# Fitting a nanobody to a helical patch of a DUF3775 protein

Let's begin with a phenylalanine. It is the only aromatic residue in a helical patch rich in alanines and other small residues, with glutamates nearby. The patch belongs to our target, a DUF3775 domain-containing protein from Paracoccaceae.

Here is the target: MPEIHPDIVAQVILLAREAEDSGSSTARAELSAFIAGLTEDDALALVAIAWIGRESFAPEEWDEALSTARDEARSPTESYLAGLPQLAGYLEDGLEALGISAGEAEEDLM

And here is our starting binder, a 113-residue nanobody: QVQLQESGGGLVQAGGSLRLSCAASGNISSINYMGWYRQAPGKEREFVAAITSDGTPYYADSVKGRFTISRDNAKNTVYLQMNSLKPEDTAVYYCASNPRLYWGQGTQVTVSS

Modelled complex:
């Protein structure tokens, strides 16, 4: 199960949604800055959650998704994640698949 | 749990400079991001600049080359050096952390032509 705080994931979802809705490079810079400020472990957890959300891994394969994210990193995680056009949806779906309430966490940040 | 205090705003002529400061206190171990946003009357708040704990800066396109963000980790303070100011930079500038969870009260910057 992920150790990243749901509030961090919720903040990334909100920033990703804003970048996707606006299409602006400024919104994408904000998203990238936030992810770049995370610990390596939190950033890799975001990758694993997103991969579960897009169904590249089952939620039962959490440890494998996380180790794959670590082993196959080739570029900065913030660049990879900010480049996913459906990042917000992937993260929301990943949290749901893992049994974590994304809606409540996002509401707390509004 | 985190308190942010901005300072350094004011009135300046176009082409001038200002330096904003944001000091953080409280549960500062939870801070992974500090940045600046601004809001002009009748407009939505917009991202200006941010800096990570390792000192990597990020900027909105509209301020690149004119604004510089920097950080003093020992003081838990970030600075925004604003050069070549334009009337379009007129706004209330807010310091933020985590990036939309903790906010300062804002400092007014007014650039006259």
């Amino acid at each position: 199960m992920p150790e990243i705080h749901p509030d961090i994931v919720a903040q990334v979802i909100l920033l990703a949604r804003e970048a996707e809705d606006s299409g602006s490079s400024t919104a994408r810079a904000e998203l990238s800055a936030f992810i770049a400020g995370l610990t390596e472990d939190d950033a890799l957890a975001l990758v694993a959650i997103a991969w579960i959300g897009r169904e590249s891994f089952a939620p039962e394969e959490w440890d494998e998704a996380l180790s794959t994210a670590r082993d196959e990193a080739r570029s900065p995680t913030e660049s990879y994640l900010a480049g996913l056009p459906q990042l917000a949806g992937y993260l929301e779906d990943g949290l749901e698949a893992l049994g974590i309430s994304a809606g409540e966490a996002e509401e707390d940040l509004m | 749990q985190v308190q942010l205090q901005e300072s350094g705003g004011g009135l300046v002529q176009a082409g001038g400079s200002l330096r904003l400061s944001c000091a953080a206190s409280g549960n500062i171990s939870s801070i992974n991001y500090m940045g600046w946003y601004r809001q002009a009357p009748g407009k939505e708040r917009e991202f200006v600049a941010a800096i990570t704990s390792d000192g990597t800066p990020y900027y909105a396109d509209s301020v690149k080359g004119r604004f510089t963000i920097s950080r003093d980790n020992a003081k838990n303070t970030v600075y925004l050096q604003m050069n070549s100011l334009k009337p379009e930079d007129t706004a209330v500038y807010y310091c933020a952390s985590n990036p939309r969870l903790y906010w300062g009260q804002g400092t007014q910057v007014t650039v006259s032509s």

Every structure and binding outcome you meet here is a computer prediction, with no laboratory measurement behind it. Numbering runs sequentially along each chain, without an antibody scheme.

At the start, the binder's Tyr33 and Pro99 lie against that phenylalanine, Phe34. From the binder's framework, Tyr37 hydrogen-bonds to target Glu30, while Phe47 covers target Thr26, Ala29 and Glu30. Each trial mutates the best design so far, which we call the reference, and is compared with it.

## Trial 1: p.Tyr58Phe

The binder's Tyr58, in CDR2, rests on target Ser32, Ala33 and Ala36, and this mutation removes its hydroxyl. Predicted affinity is higher, so the variant becomes the reference. Phe58 keeps those contacts and also meets target Glu78, although binder Asp61 loses a backbone hydrogen bond to target Thr26. The ring is probably what suits these small side chains, with the hydroxyl dispensable.

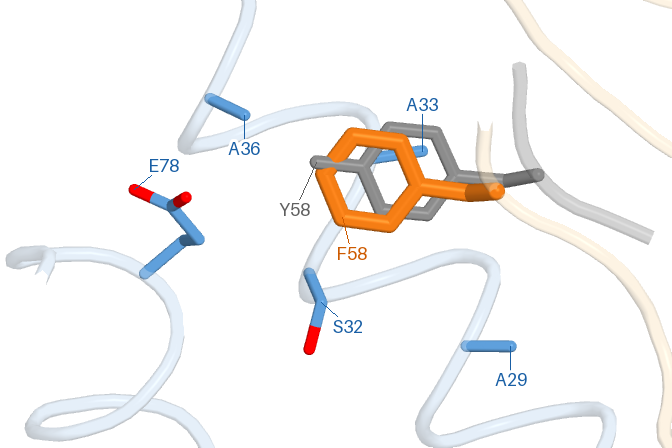
Here is p.Tyr58Phe, with the old side chain gray, the new one orange, and target residues including Ser32, Ala33, Ala36 and Glu78 blue. Dashes in these pictures mark polar contacts in a single prediction; some don't hold up in repeat predictions, and the text doesn't count them.

## Trial 2: p.Tyr33His, p.Phe58Leu and p.Asn98Arg

Now every CDR changes. Tyr33 in CDR1 lies against target Ala33 and Phe34, Phe58 has the contacts we just saw, and Asn98 in CDR3 grazes target Phe34. Predicted affinity is far lower, and the reference stands. The variant cannot be placed reliably on the target. Losing two large rings may matter, but we cannot single out a mutation.

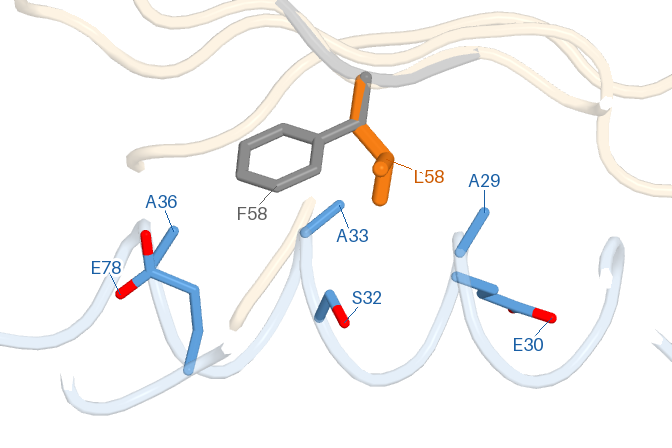
We see p.Phe58Leu overlaid on the earlier pose, near target Ser32, Ala33 and Ala36.

## Trial 3: p.Phe58Ile and p.Pro99Phe

Phe58 gives up its ring over target Ser32, Ala33, Ala36 and Glu78, while a phenyl group arrives in CDR3, where Pro99 touches target Gln11 and Phe34. The pair has much lower predicted affinity and is dropped. No dependable arrangement emerges. Branched isoleucine may cover the helix poorly, phenylalanine may crowd position 99, or both.

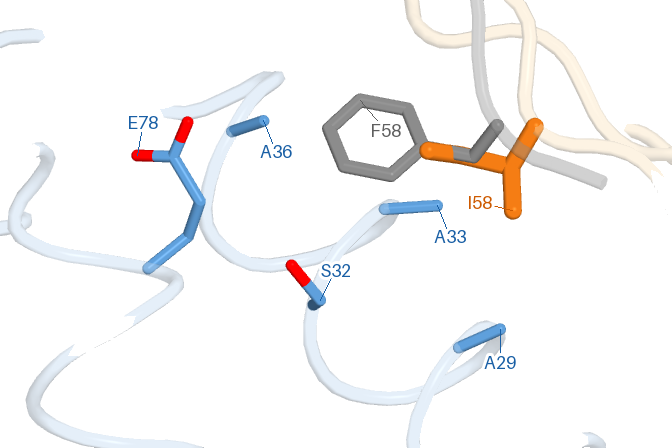
This view shows p.Phe58Ile beside target Ser32, Ala33, Ala36 and Glu78.

## Trial 4: p.Tyr33Phe, p.Pro57Thr and p.Pro99Ala

Binder Tyr33 contacts target Ala33 and Phe34, Pro99 contacts target Gln11 and Phe34, and Pro57 in CDR2 has no lasting partner. With all three replaced, predicted affinity is higher, and we have a new reference. Phe33 keeps the tyrosine's contacts, Ala99 keeps only Phe34, and Thr57 stays off the target. A plain ring may suit this nonpolar spot, or removing prolines may let the loops settle, but the credit goes to the set.

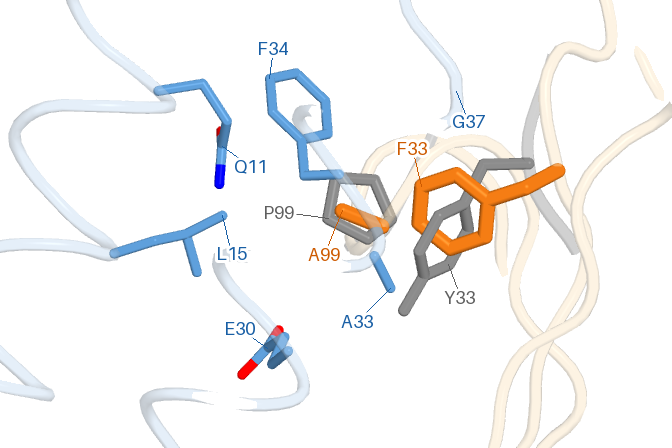
Both p.Tyr33Phe and p.Pro99Ala appear with target Gln11, Ala33 and Phe34.

## Trial 5: p.Asn32Leu

Asn32, in CDR1, sits against target Gly37. What happens with a nonpolar side chain of similar size? Predicted affinity is lower, so asparagine stays. Leu32 only brushes target Gly37 and Leu38, which suggests that it fits less closely than the flat amide.

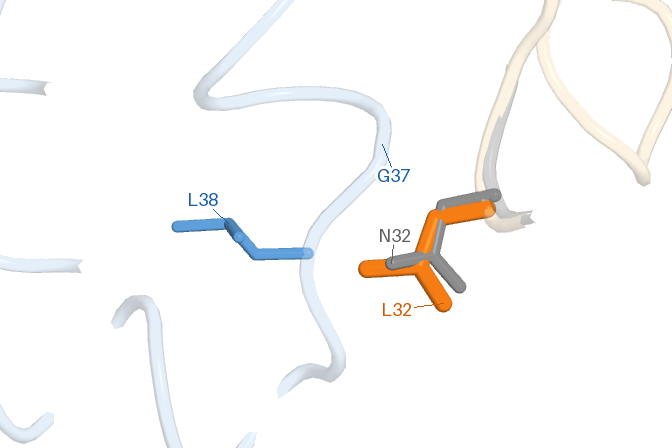
Target Gly37 and Leu38 are drawn beside p.Asn32Leu.

## Trial 6: p.Arg100Lys

Arg100, in CDR3, forms salt bridges with target Glu18 and Glu30. Lysine preserves the charge. Predicted affinity comes out far lower, and we keep arginine. Lys100 pairs only with Glu30, and a new hydrogen bond from binder Asn32 to the backbone of target Gly37 does not compensate. Arginine's broad guanidinium group can probably span these glutamates in a way that a single amine cannot.

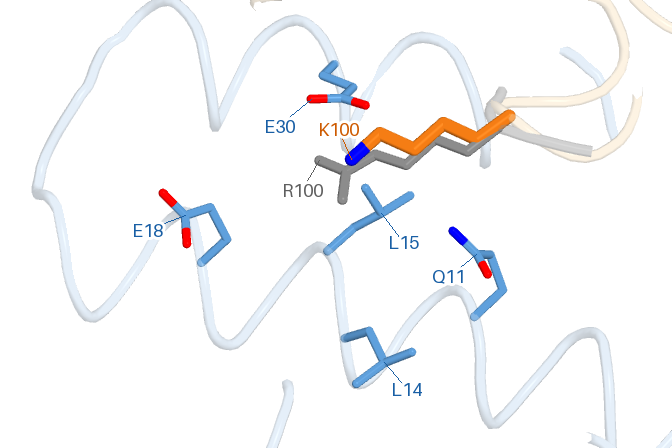
Here p.Arg100Lys is shown among target Gln11, Leu14, Leu15, Glu18 and Glu30.

## Trial 7: p.Phe33Arg

The binder's Phe33, lying on target Ala33 and Phe34, becomes long and positively charged. The result is much lower predicted affinity, leaving the reference unchanged. We get no trustworthy complex to inspect, but burying a charge against nonpolar residues is plausibly costly.

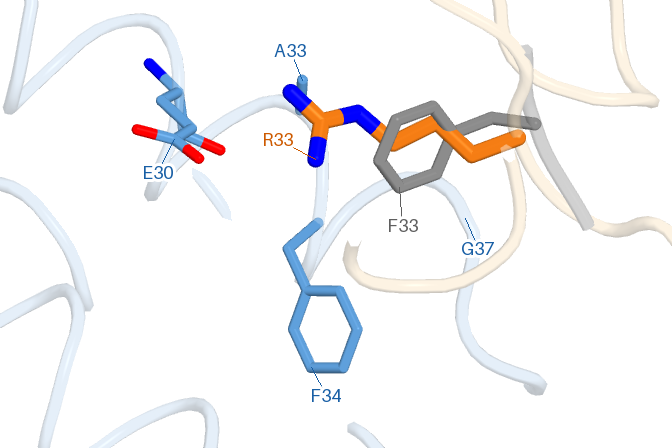
Laid onto the earlier pose, p.Phe33Arg appears with target Glu30, Ala33, Phe34 and Gly37.

## Trial 8: p.Ala50Met

Ala50, in CDR2, makes only glancing contact with target Ala33, and methionine has a longer reach. Predicted affinity is far lower, so alanine remains. The binder's placement becomes uncertain. My reading is that a light contact need not mean spare room: a longer side chain may hold the helix away.

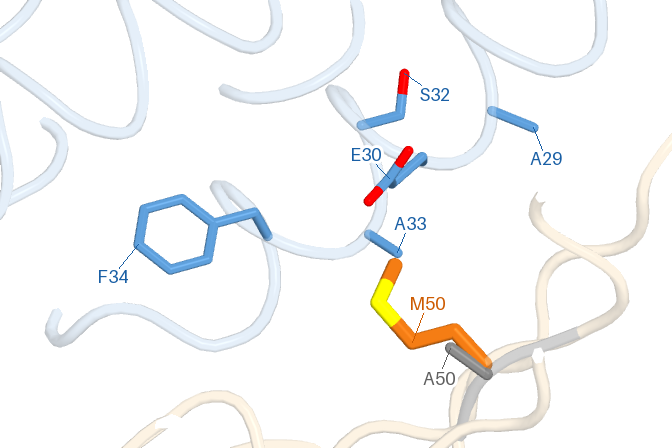
The earlier pose frames p.Ala50Met with target Ala29, Glu30 and Ala33.

## Trial 9: p.Asn98Leu

Back in CDR3, Asn98 skims target Phe34, and the mutation makes it hydrophobic. This gives lower predicted affinity and is not kept. Leu98 touches Phe34 just as lightly, so the contacts do not explain the loss.

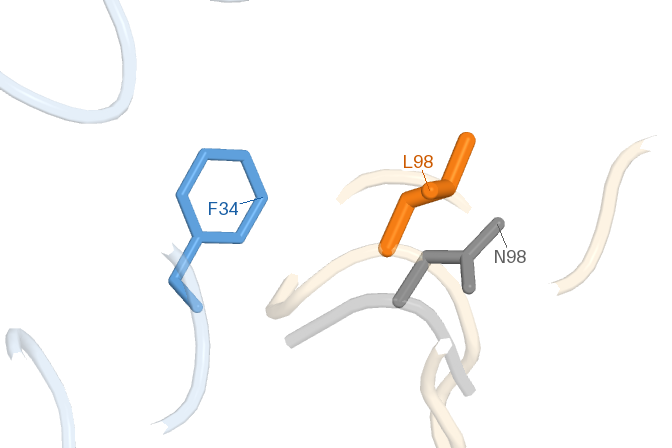
We see p.Asn98Leu next to target Phe34.

## Trial 10: p.Phe58Tyr, p.Tyr59Ser and p.Arg100Ser

In the current reference, Phe58 covers target Ser32, Ala33 and Ala36, its neighbor Tyr59 grazes target Ala29, and Arg100 bridges target Glu18 and Glu30. Changing them together makes predicted affinity far lower, and the reference holds.

Tyr58 keeps its packing and adds a hydrogen bond to target Glu78, Ser59 still grazes Ala29, and Ser100 has no stable contact. At target Thr26, binder Asp61 regains its backbone hydrogen bond while binder Phe47 loses its packing. Given the lysine result, the missing salt bridges are the likeliest cause, though this trial does not isolate them.

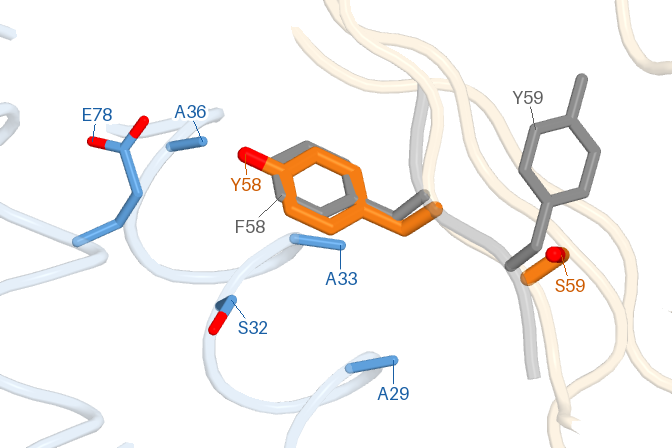
This view places p.Phe58Tyr and p.Tyr59Ser near target Ala29, Ser32, Ala36 and Glu78.

## Trial 11: p.Phe33His, p.Phe58Trp and p.Ala99Thr

Binder Phe33 and Ala99 both lean on target Phe34, Phe33 also meets target Ala33, and Phe58 covers target Ser32, Ala33 and Ala36. For this combination, predicted affinity is much lower, and nothing carries forward.

Trp58 extends to target Ala29, and binder Asn32 and Asp61 gain hydrogen bonds. However, His33 and Thr99 make only faint contacts around target Phe34. Looser packing there may outweigh the gains elsewhere.

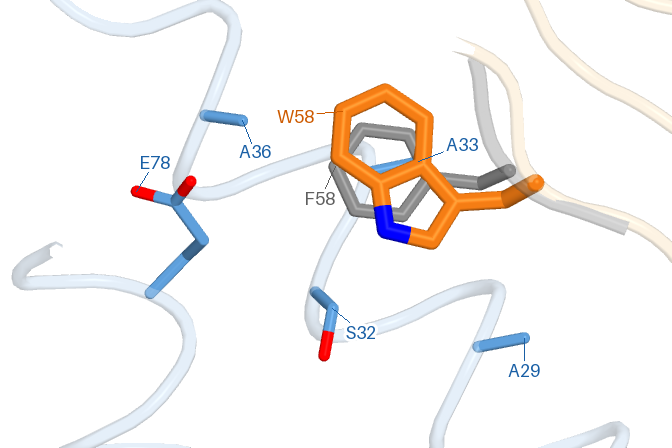
Target Ala29, Ser32, Ala33 and Ala36 accompany p.Phe58Trp.

## Trial 12: p.Ala50Gln and p.Phe58Trp

Two CDR2 side chains grow: Ala50, which just reaches target Ala33, and Phe58, over target Ser32, Ala33 and Ala36. Predicted affinity is far lower, so both mutations are set aside. There is no reliable binding geometry. Crowding at position 50 would agree with the methionine result, although tryptophan may contribute.

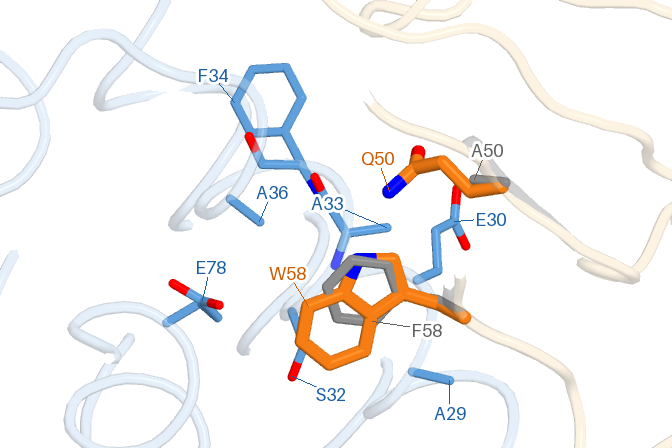
Both p.Ala50Gln and p.Phe58Trp are overlaid on the earlier pose, near target Ala29, Ala33 and Ala36.

## Trial 13: p.Thr52Val and p.Leu101Glu

Thr52, in CDR2, rests on target Ala36 and Gly37, while Leu101, in CDR3, has no persistent target contact. Together the mutations give higher predicted affinity, and both enter the reference. Val52 keeps the same partners, and Glu101 remains out of contact. Exchanging a hydroxyl for a methyl may suit this nonpolar surface, but the glutamate could act indirectly, and we cannot separate the two.

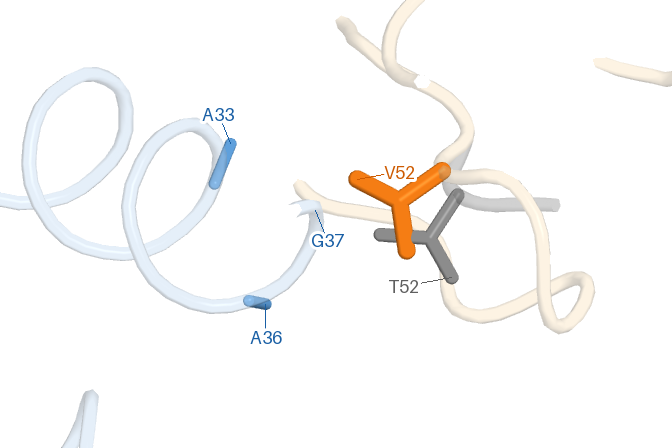
Here is p.Thr52Val with target Ala33, Ala36 and Gly37.

## Trial 14: p.Ala50Tyr, p.Tyr59Phe and p.Arg100Tyr

Binder Ala50 and Tyr59 lightly touch target Ala33 and Ala29, respectively, and Arg100 pairs with target Glu18 and Glu30. We find far lower predicted affinity and keep the reference. The variant has no clear placement. It enlarges position 50 and removes the bridging charge, and earlier trials suggest that either could be enough.

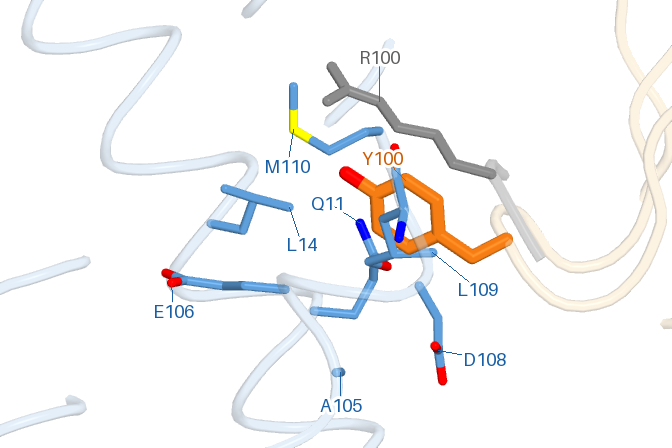
Overlaid on the earlier pose, p.Arg100Tyr is drawn with target residues including Gln11, Leu14, Glu106 and Leu109.

## Trial 15: p.Val52Leu

The binder's Val52, against target Ala36 and Gly37, grows by one carbon. Predicted affinity is lower, so valine stays. Leu52 touches the same residues, leaving the contacts uninformative. Perhaps the compact, beta-branched shape shared by valine and threonine fits more comfortably.

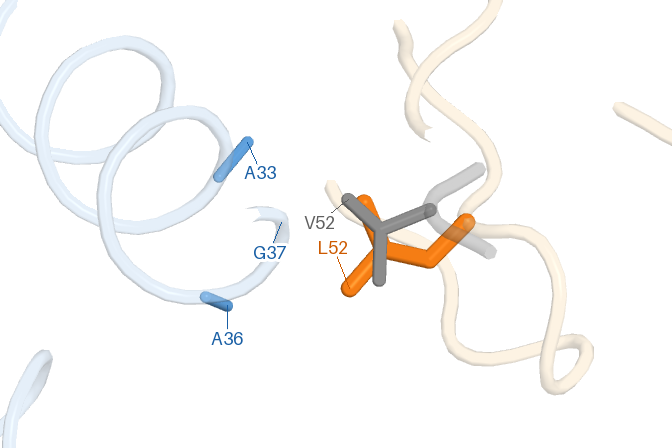
Target Ala33, Ala36 and Gly37 are shown around p.Val52Leu.

## Trial 16: p.Phe33Leu and p.Phe58Ile

Aliphatic side chains replace binder Phe33, on target Ala33 and Phe34, and binder Phe58, on target Ser32, Ala33 and Ala36. Predicted affinity is much lower, and the reference is retained. No convincing complex emerges. Hydrophobicity alone seems insufficient at one or both positions, perhaps because flat rings cover small residues better.

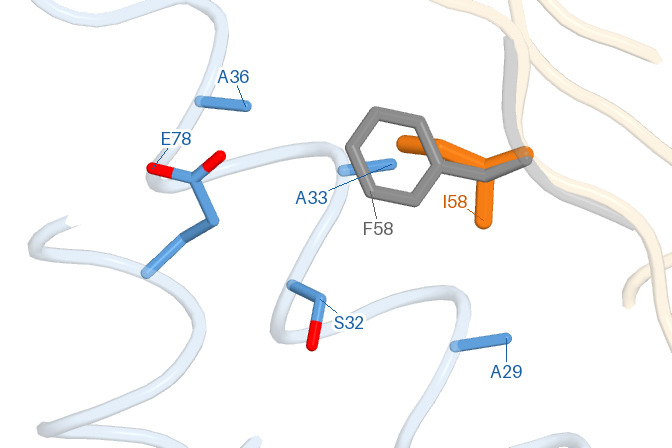
We see p.Phe58Ile on the earlier pose, beside target Ser32, Ala33 and Ala36.

## What this target wants from a binder

The best design comes from trial 13, with predicted affinity far higher than at the start. It carries p.Tyr33Phe, p.Thr52Val, p.Pro57Thr, p.Tyr58Phe, p.Pro99Ala and p.Leu101Glu, and its interface is modelled with confidence.

Here is its sequence: QVQLQESGGGLVQAGGSLRLSCAASGNISSINFMGWYRQAPGKEREFVAAIVSDGTTFYADSVKGRFTISRDNAKNTVYLQMNSLKPEDTAVYYCASNAREYWGQGTQVTVSS

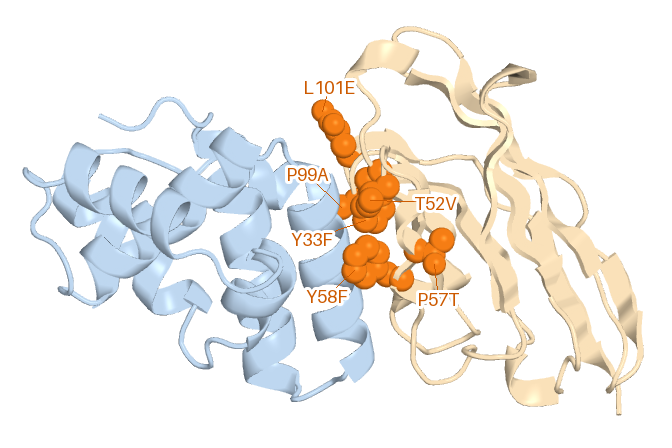
The whole final complex shows the target in pale blue, the binder in pale orange, and side chains that differ from the start as orange spheres.

The predictions favor close nonpolar cover over the helix: binder Phe33 on target Ala33 and Phe34, and binder Phe58 on target Ser32, Ala33 and Ala36. Around those rings they favor compact binder residues, namely Ala50, Val52 and Ala99, though the last two arrive alongside other mutations.

On the polar side, they favor arginine at binder position 100, bridging target Glu18 and Glu30. The framework's Tyr37, Phe47, Ala60 and Asp61 complete the interface along target Ser25 to Glu30, but no trial tests alternatives to them.

They disfavor bulk at binder position 50, arginine at 33, leucine at 32, 52 or 98, and even lysine in place of Arg100. Aliphatic replacements for the two rings also fare poorly, though we see them only in combinations. For this patch, the predictions point to flat rings, small neighbors and an arginine that reaches both glutamates.